# Minibinder design against a Flavobacterium DUF7793 protein

The target is a DUF7793 domain-containing protein from Flavobacterium.

Target sequence: MIFYENELFILSISNSIVSLEFKSKTIINLSAAQNSVATRLQLQAKNIYPLFLDMRGVTDSDKAGRDYLAQYGFMLTKAVVIVVNPGVSSVITSFYLKRYTAEVPVKVFTEKLKAMEFLNTFI

Starting binder: QSIFDKLKALEKASGSDKLRKISRKLEKVVEKMYDGVEENGKVNFSDYDAELEDIPEDVEELSDDSEVKDEMAQVIDLLIDFLFALLRVEQKQ

Predicted structure:
């Protein structure tokens, strides 16, 4: 098990899945986006994993952060699940993904267990 | 308030009738959400499911037109900024 934590997010690699969880009250600006991607890719060491992305702690974003994640956020992934709170967060994620041309399956969930069940089919 | 001004400016500047139609749909949805926040202190997104579902599909139909694509990206960014503002209002409860 590989584990990394800072003030903005928690990254781990376990059971052939990479998990990225943003902490409470996180703002996705360019610095946060760059930090999260650079750290994840470093930990993956060129290996390709399904990505479990928990965005429930995110409370704001700016264009630069969104653009960075759209270009680089899914590098070295086989599939992506995104966990968000129901309501406004789900709507935000739907519009965000319209700016993104995915080469891998990407699916949005409001329940962590269902997201993990889907993602495990790609191990 | 600021998002209404920007949507109206985009509506006037656009040469695409379809983009103007999408911008007008967005103005109506944003106005309804604003009114809902003023009345209830929160937004019930089930009231807007149809409008919110239609707009992403309309945007996909425009994505192949390079001149309109940049204008629509600005609209989507404005909407996301507005939705995060609403999210913060809901979290104060």
């Amino acid at each position: 098990m590989i584990f990394y934590e800072n003030e903005l997010f928690i990254l781990s690699i376990s059971n052939s899945i990479v998990s990225l969880e943003f902490k409470s009250k996180t703002i996705i600006n360019l610095s946060a986006a760059q930090n999260s991607v650079a750290t994840r890719l470093q930990l993956q060491a060129k290996n390709i994993y399904p990505l479990f992305l928990d965005m429930r702690g995110v409370t704001d974003s700016d264009k630069a952060g969104r653009d960075y994640l759209a270009q680089y956020g899914f590098m070295l992934t086989k599939a992506v699940v995104i966990v968000v709170n129901p309501g406004v967060s789900s709507v935000i994620t739907s519009f965000y993904l319209k700016r993104y041309t995915a080469e891998v399956p990407v699916k949005v969930f409001t329940e962590k267990l269902k997201a993990m069940e889907f993602l495990n089919t790609f191990i | 308030q600021s998002i209404f001004d920007k949507l109206k400016a985009l509506e006037k500047a656009s040469g695409s009738d379809k983009l103007r139609k999408i911008s007008r749909k967005l103005e109506k949805v944003v106005e309804k959400m604003y009114d809902g926040v003023e009345e209830n202190g929160k937004v019930n997104f089930s009231d807007y499911d149809a409008e919110l579902e239609d707009i992403p599909e309309d945007v996909e139909e425009l994505s192949d037109d390079s001149e309109v694509k940049d204008e629509m990206a600005q609209v989507i960014d404005l909407l996301i900024d507005f939705l995060f503002a609403l999210l913060r209002v809901e979290q104060k409860q």

All structures and binding effects described here are predicted by computation, and none is measured in the laboratory.

## Step 1: E60D and Q91I

In the starting binder, the initial working design, Glu60 on helix 3 forms a salt bridge with the target's Lys98, and Gln91 on helix 4 grazes the target's Thr59. Making E60D and Q91I together is predicted to be harmless but no improvement, so neither is kept. The shorter Asp60 loses Lys98, while Ile91 rests against Thr59. The effects may cancel, or both may be small.

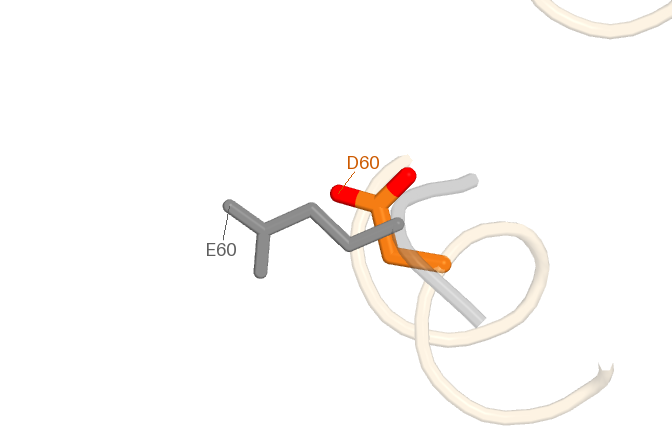
E60D, with the old binder overlaid on the new pose and no target residue near enough to draw; close-ups show old side chains in gray, new ones in orange and target residues in blue. Only one of the repeated predictions is pictured each time, with dashes for its possible hydrogen bonds; the discussion ignores those that don't recur across predictions.

## Step 2: D49E and P56A

D49E and P56A both alter binder helix 3, where Asp49 has no stable target contact and Pro56 lies against the target's Phe95 and Lys98. The pair is predicted to stabilize the complex and enters the working design.

Glu49 makes no lasting contact either, and Ala56 keeps only Phe95. Binder Val59 now reaches Phe95, while Ile55 leaves it and Leu52 leaves the target's Val91. Replacing proline may let the helix settle more regularly, though neither mutation is tested alone.

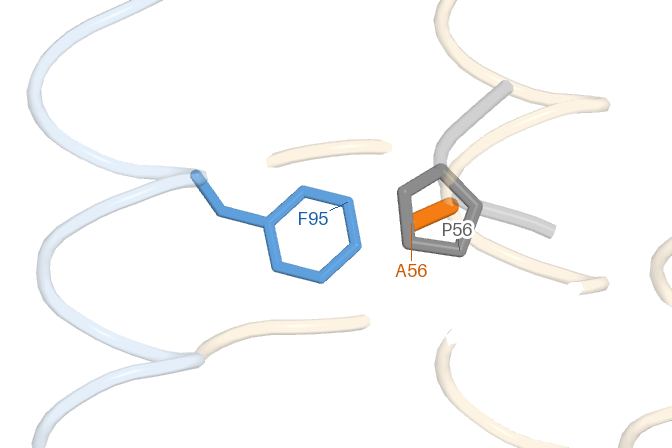
P56A beside target Phe95, with the old binder overlaid on the new pose.

## Step 3: D77E and F84V

Binder Asp77 forms salt bridges with the target's Lys63, Arg66 and Arg99, and binder Phe84 sits against the target's Val58, Thr59, Asp60, Ser61 and Ile92. D77E with F84V is predicted to destabilize the complex severely, and both are discarded.

No reliable pose emerges, so the new contacts are unknown. Lengthening the acid and removing the ring may disturb two attachment points of helix 4 at once.

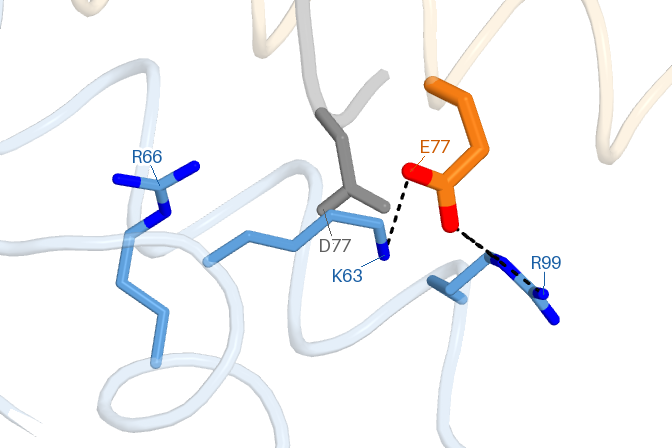
D77E with target Lys63, Arg66 and Arg99.

## Step 4: I80L

I80L swaps binder Ile80, which touches the target's Arg66, Phe95 and Tyr96, for its isomer. Predicted stability is essentially unchanged, and the working design keeps isoleucine. Leu80 holds Arg66 and Phe95 but loses Tyr96, while other contacts shift around the target's Val88. The site seems to accept either hydrophobic shape.

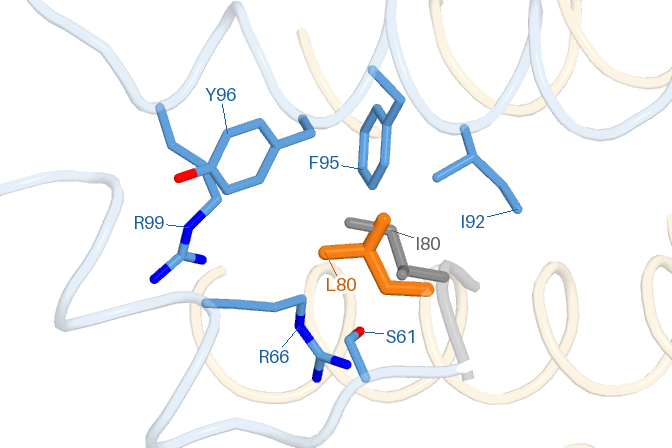
I80L among target residues including Arg66, Phe95 and Tyr96.

## Step 5: F84I and L86F

F84I replaces the binder ring lying against the target's Val58–Ser61 stretch and Ile92, and L86F replaces a leucine touching the target's Val88. The combination is predicted to be harmful and is dropped.

Ile84 gives up all the ring's partners and touches only the target's Arg66, which loses its salt bridge to binder Asp77. Phe86 stays on Val88. The lost packing at position 84 is a plausible cause, but L86F may contribute.

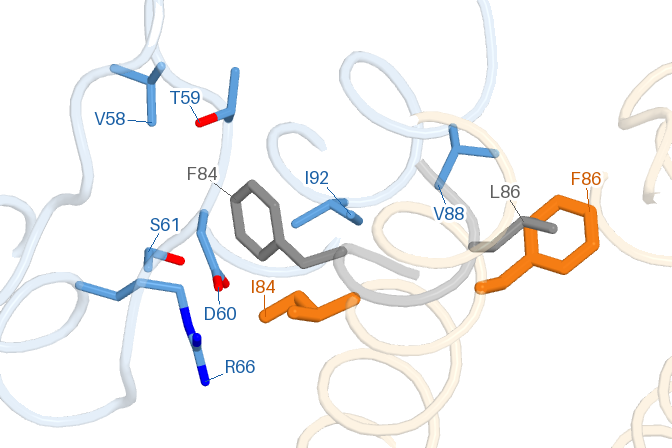
F84I and L86F with target Val58–Ser61, Arg66, Val88 and Ile92.

## Step 6: Q74E

Q74E puts a negative charge on binder helix 4, at a glutamine with no persistent target contact. The mutation is predicted to be neutral and is not retained. Glu74 finds no partner either, which probably explains the lack of effect, although binder Glu60 now leans on the target's Lys98.

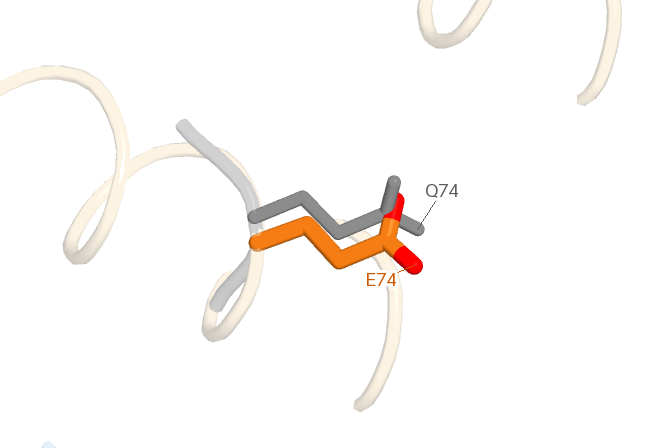
Q74E, with no target residue close enough to draw.

## Step 7: F84V

F84V, now made alone, removes the binder's ring from the target's Val58–Ser61 stretch and Ile92. It is predicted to destabilize the complex, so Phe84 stays.

Val84 only brushes the target's Ser61, Arg66 and Ile92, and binder Asp77 loses its salt bridge to Arg66. Valine appears too small to cover this surface. The penalty is smaller than in step 3, suggesting that D77E adds harm there.

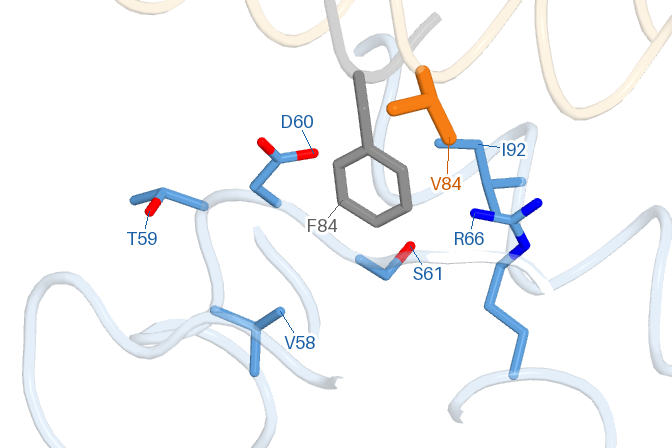
F84V with target Val58–Ser61, Arg66 and Ile92.

## Step 8: M72W and I76M

On binder helix 4, Met72 makes no steady target contact, while Ile76 touches the target's Phe95 and Arg99. M72W with I76M is predicted to be helpful, and both are carried forward.

Trp72 lies against Arg99, and Met76 reaches the target's Lys98 as well as Phe95 and Arg99. Binder Glu49 and Leu52 pick up the target's Val91 as Phe45 leaves it. An indole ring suits arginine's flat, charged end, and flexible methionine can follow the hydrocarbon stems of basic side chains. Either mutation, or both, could account for the gain.

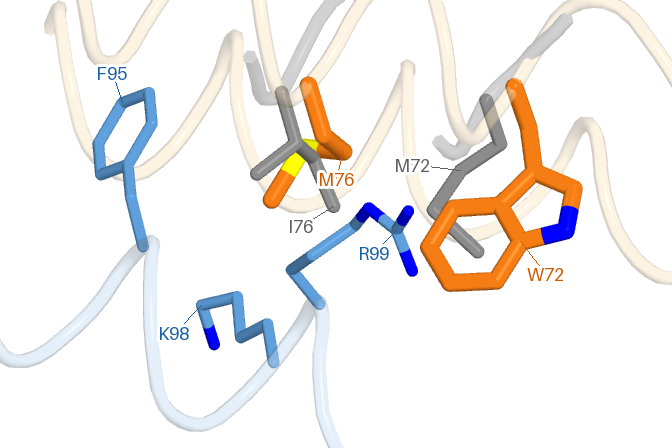
I76M and M72W with target Phe95, Lys98 and Arg99.

## Step 9: A56L

A56L enlarges binder Ala56, which contacts the target's Phe95 and Lys98. It is predicted to make little difference, and the working design keeps alanine. Leu56 adds the target's Ser94, but binder Glu90 loses a hydrogen bond to the target's Val88 backbone, and binder Asp77 its salt bridge to Arg66. There seems to be room for leucine, without net benefit.

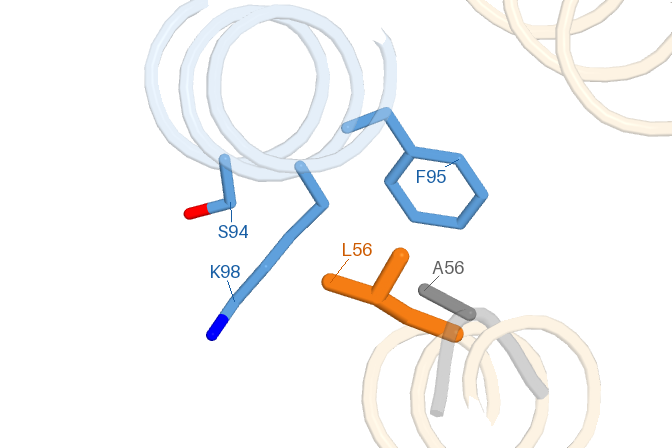
A56L with target Ser94, Phe95 and Lys98.

## Step 10: L52F and F84T

L52F enlarges a binder leucine resting on the target's Val91, and F84T puts a small polar residue in place of the ring against Val58–Ser61 and Ile92. The predicted result is a strongly destabilized complex, and neither is kept.

The binder has no dependable pose to inspect. Threonine probably shares valine's shortfall at position 84, while the part played by Phe52 is unknown.

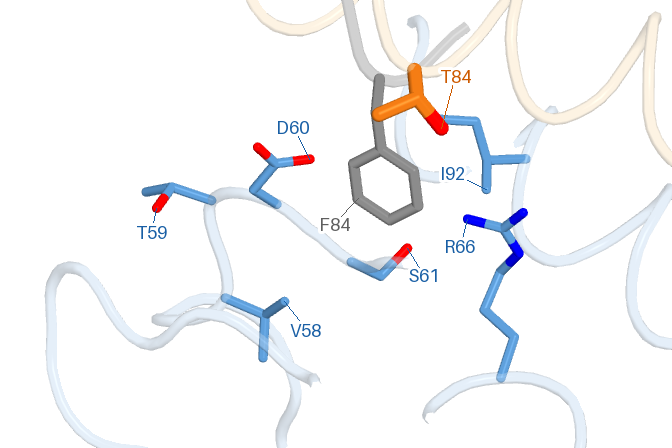
F84T with target Val58–Ser61, Arg66 and Ile92.

## Step 11: E53S and E57W

Binder Glu53 hydrogen-bonds to the target's Ser94, and Glu57 just reaches the target's Lys98. Together, E53S and E57W are predicted to be harmful, leaving the working design as it is.

Neither Ser53 nor Trp57 holds a target contact, and binder Glu49 slips off the target's Val91. Losing the hydrogen bond, along with negative charge near Lys98, may be responsible.

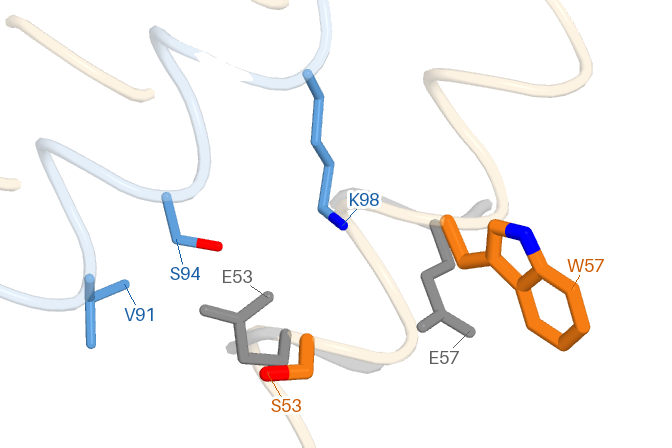
E53S and E57W with target Val91, Ser94 and Lys98.

## Step 12: L52I and F84W

L52I changes the branching of the binder residue on the target's Val91, and F84W enlarges the ring against Val58–Ser61 and Ile92. This pair is predicted to destabilize the complex greatly and is rejected.

Ile52 hardly reaches Val91. Trp84 keeps phenylalanine's partners and adds a hydrogen bond to Ser61, but binder Leu87 loses the target's Thr59 and Ala56 loses Lys98. The contacts do not readily explain so large a penalty. The bigger ring may unseat its neighbours, or isoleucine may suit helix 3 poorly.

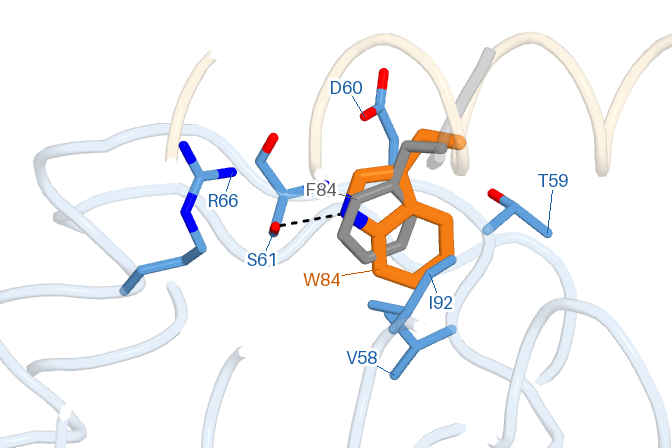
F84W with target Val58–Ser61, Arg66 and Ile92.

## Step 13: S63K

S63K places lysine on binder helix 3, at a serine with no stable target contact. The mutation is predicted to stabilize the complex and joins the working design.

The new lysine has no target partner either. Binder Asp77 even loses its salt bridges to the target's Lys63 and Arg66, and Phe84 loses the target's Val58, so the contacts do not explain the gain. Lysine may instead steady the binder's own acid-rich helix.

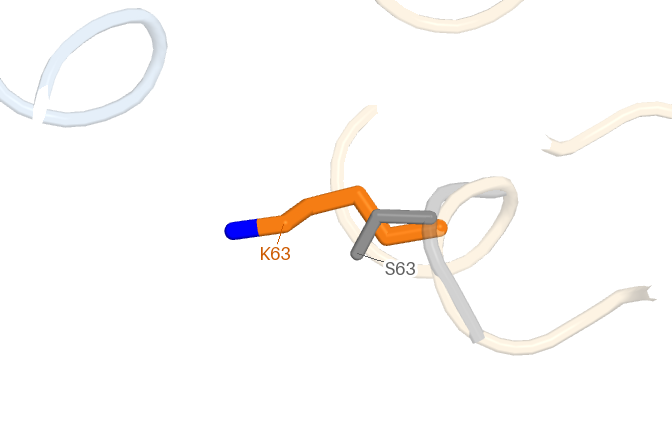
S63K, with no target residue close enough to draw.

## Step 14: L86F

L86F is made alone, at the binder leucine touching the target's Val88. Its predicted effect is harmful, so leucine remains.

Phe86 still contacts Val88, but binder Leu52 loses the target's Val91, Leu87 loses Ile92, and Glu53 loses a salt bridge to Lys98. Binder Phe45 gains the target's Gly87 and Val91, evidently without compensating. The bulkier ring may shift how the helices sit, and could share the blame in step 5.

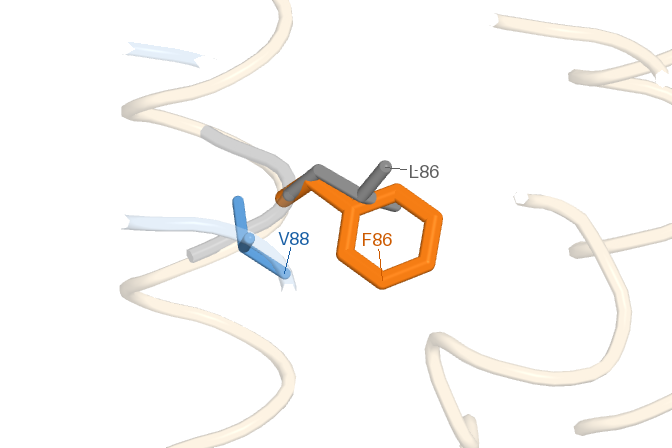
L86F beside target Val88.

## Step 15: L87K

L87K introduces a charge where binder Leu87 meets the target's Thr59, Val88 and Ile92. The complex is predicted to be destabilized, and the mutation is set aside.

Lys87 keeps Val88 and Ile92 and hydrogen-bonds to the target's Val58 backbone and Ser89. It loses Thr59, however, and binder Leu52, Glu53 and Ala56 each lose a contact. The new hydrogen bonds probably do not repay the cost of placing a charge in a largely nonpolar site.

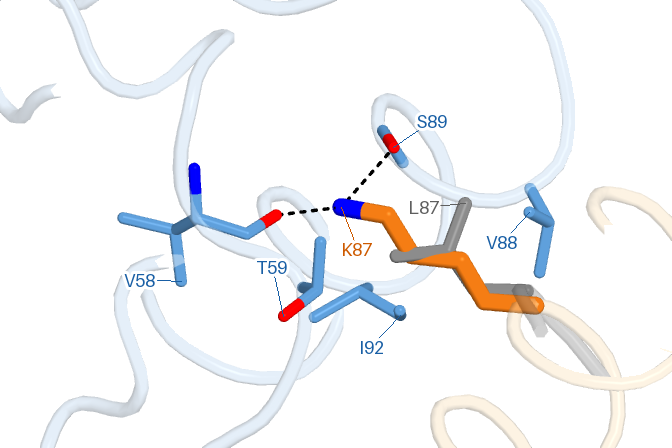
L87K with target Val58, Thr59, Val88, Ser89 and Ile92.

## Step 16: L79I and Q93N

Binder Leu79 lies on the target's Phe95, while the terminal Gln93 has no steady contact. L79I plus Q93N is predicted to be harmful, and neither enters the working design.

Ile79 still touches Phe95 and Asn93 remains free, but binder Glu53 loses the target's Ser94 and Lys98, and Glu49 loses Val91. Isoleucine's branch near the backbone may disturb helix packing, although its effect is not isolated.

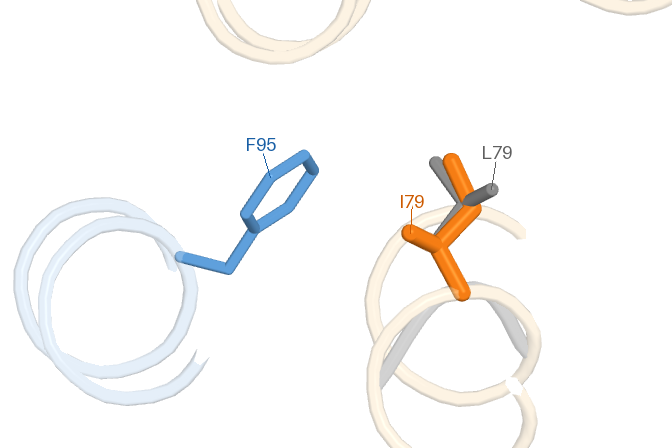
L79I beside target Phe95.

## Step 17: L87K and Q93N

L87K, at the binder leucine against the target's Thr59, Val88 and Ile92, is combined with Q93N at the free terminus. Together they are predicted to destabilize the complex, and both are discarded.

Lys87 again hydrogen-bonds to the Val58 backbone and Ser89, but now loses Ile92 as well as Thr59. Binder Glu90 also leaves Val88. Asn93 makes no steady contact, and step 15 suggests that the lysine is enough to explain the result.

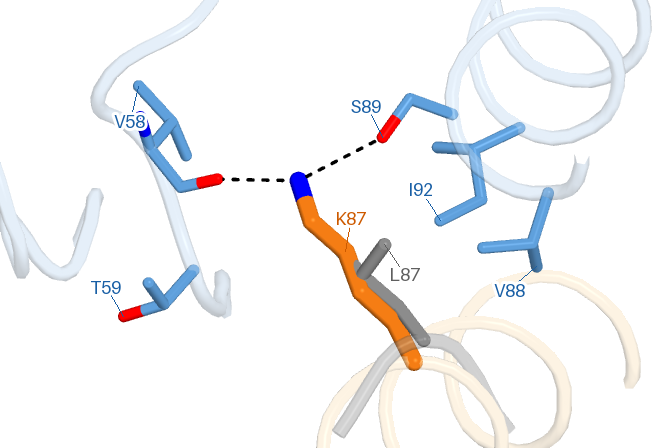
L87K with target Val58, Thr59, Val88, Ser89 and Ile92.

## Final design

The best design is the one from step 13, carrying D49E, P56A, S63K, M72W and I76M. Its predicted complex is far more favorable than the starting one, and the interface is modelled with confidence.

Final binder: QSIFDKLKALEKASGSDKLRKISRKLEKVVEKMYDGVEENGKVNFSDYEAELEDIAEDVEELKDDSEVKDEWAQVMDLLIDFLFALLRVEQKQ

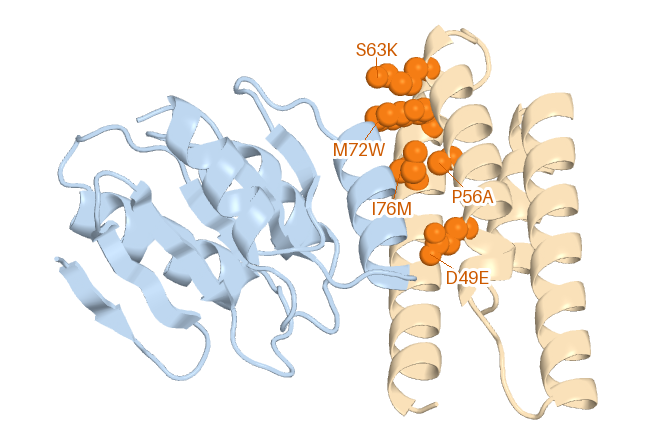
The final complex, with the target in pale blue, the binder in pale orange and side chains that differ from the start as orange spheres.

## What the target wants

The predictions favor a hydrophobic face on binder helix 4. Met76, Leu79, Ile80 and Leu83 gather around the target's Phe95, while Phe84, Leu86 and Leu87 cover Thr59–Ser61, Val88 and Ile92. Position 84 does best with phenylalanine: valine alone is predicted to be harmful, and isoleucine, threonine and tryptophan all fare poorly alongside other mutations. Leucine is preferred to phenylalanine at 86 and to lysine at 87, whereas position 80 accepts isoleucine or leucine.

Near the target's Lys98 and Arg99, the predictions favor Trp72 with Met76. On helix 3 they favor Glu49 with Ala56, and Lys63 away from the interface. Leu52 on the target's Val91 is worth keeping, though it is never changed alone.

Charged residues complete the modelled interface: binder Glu53 pairs with the target's Lys98, Asp77 with Arg99, Asp81 with Arg66, and Arg88 with Asp60. Not every salt bridge appears essential, but removing Glu53 and Glu57 together is unfavorable. Above all, the predictions advise against shrinking Phe84, adding a ring at 86, or trading the hydrophobic packing at 87 for a charge and its hydrogen bonds.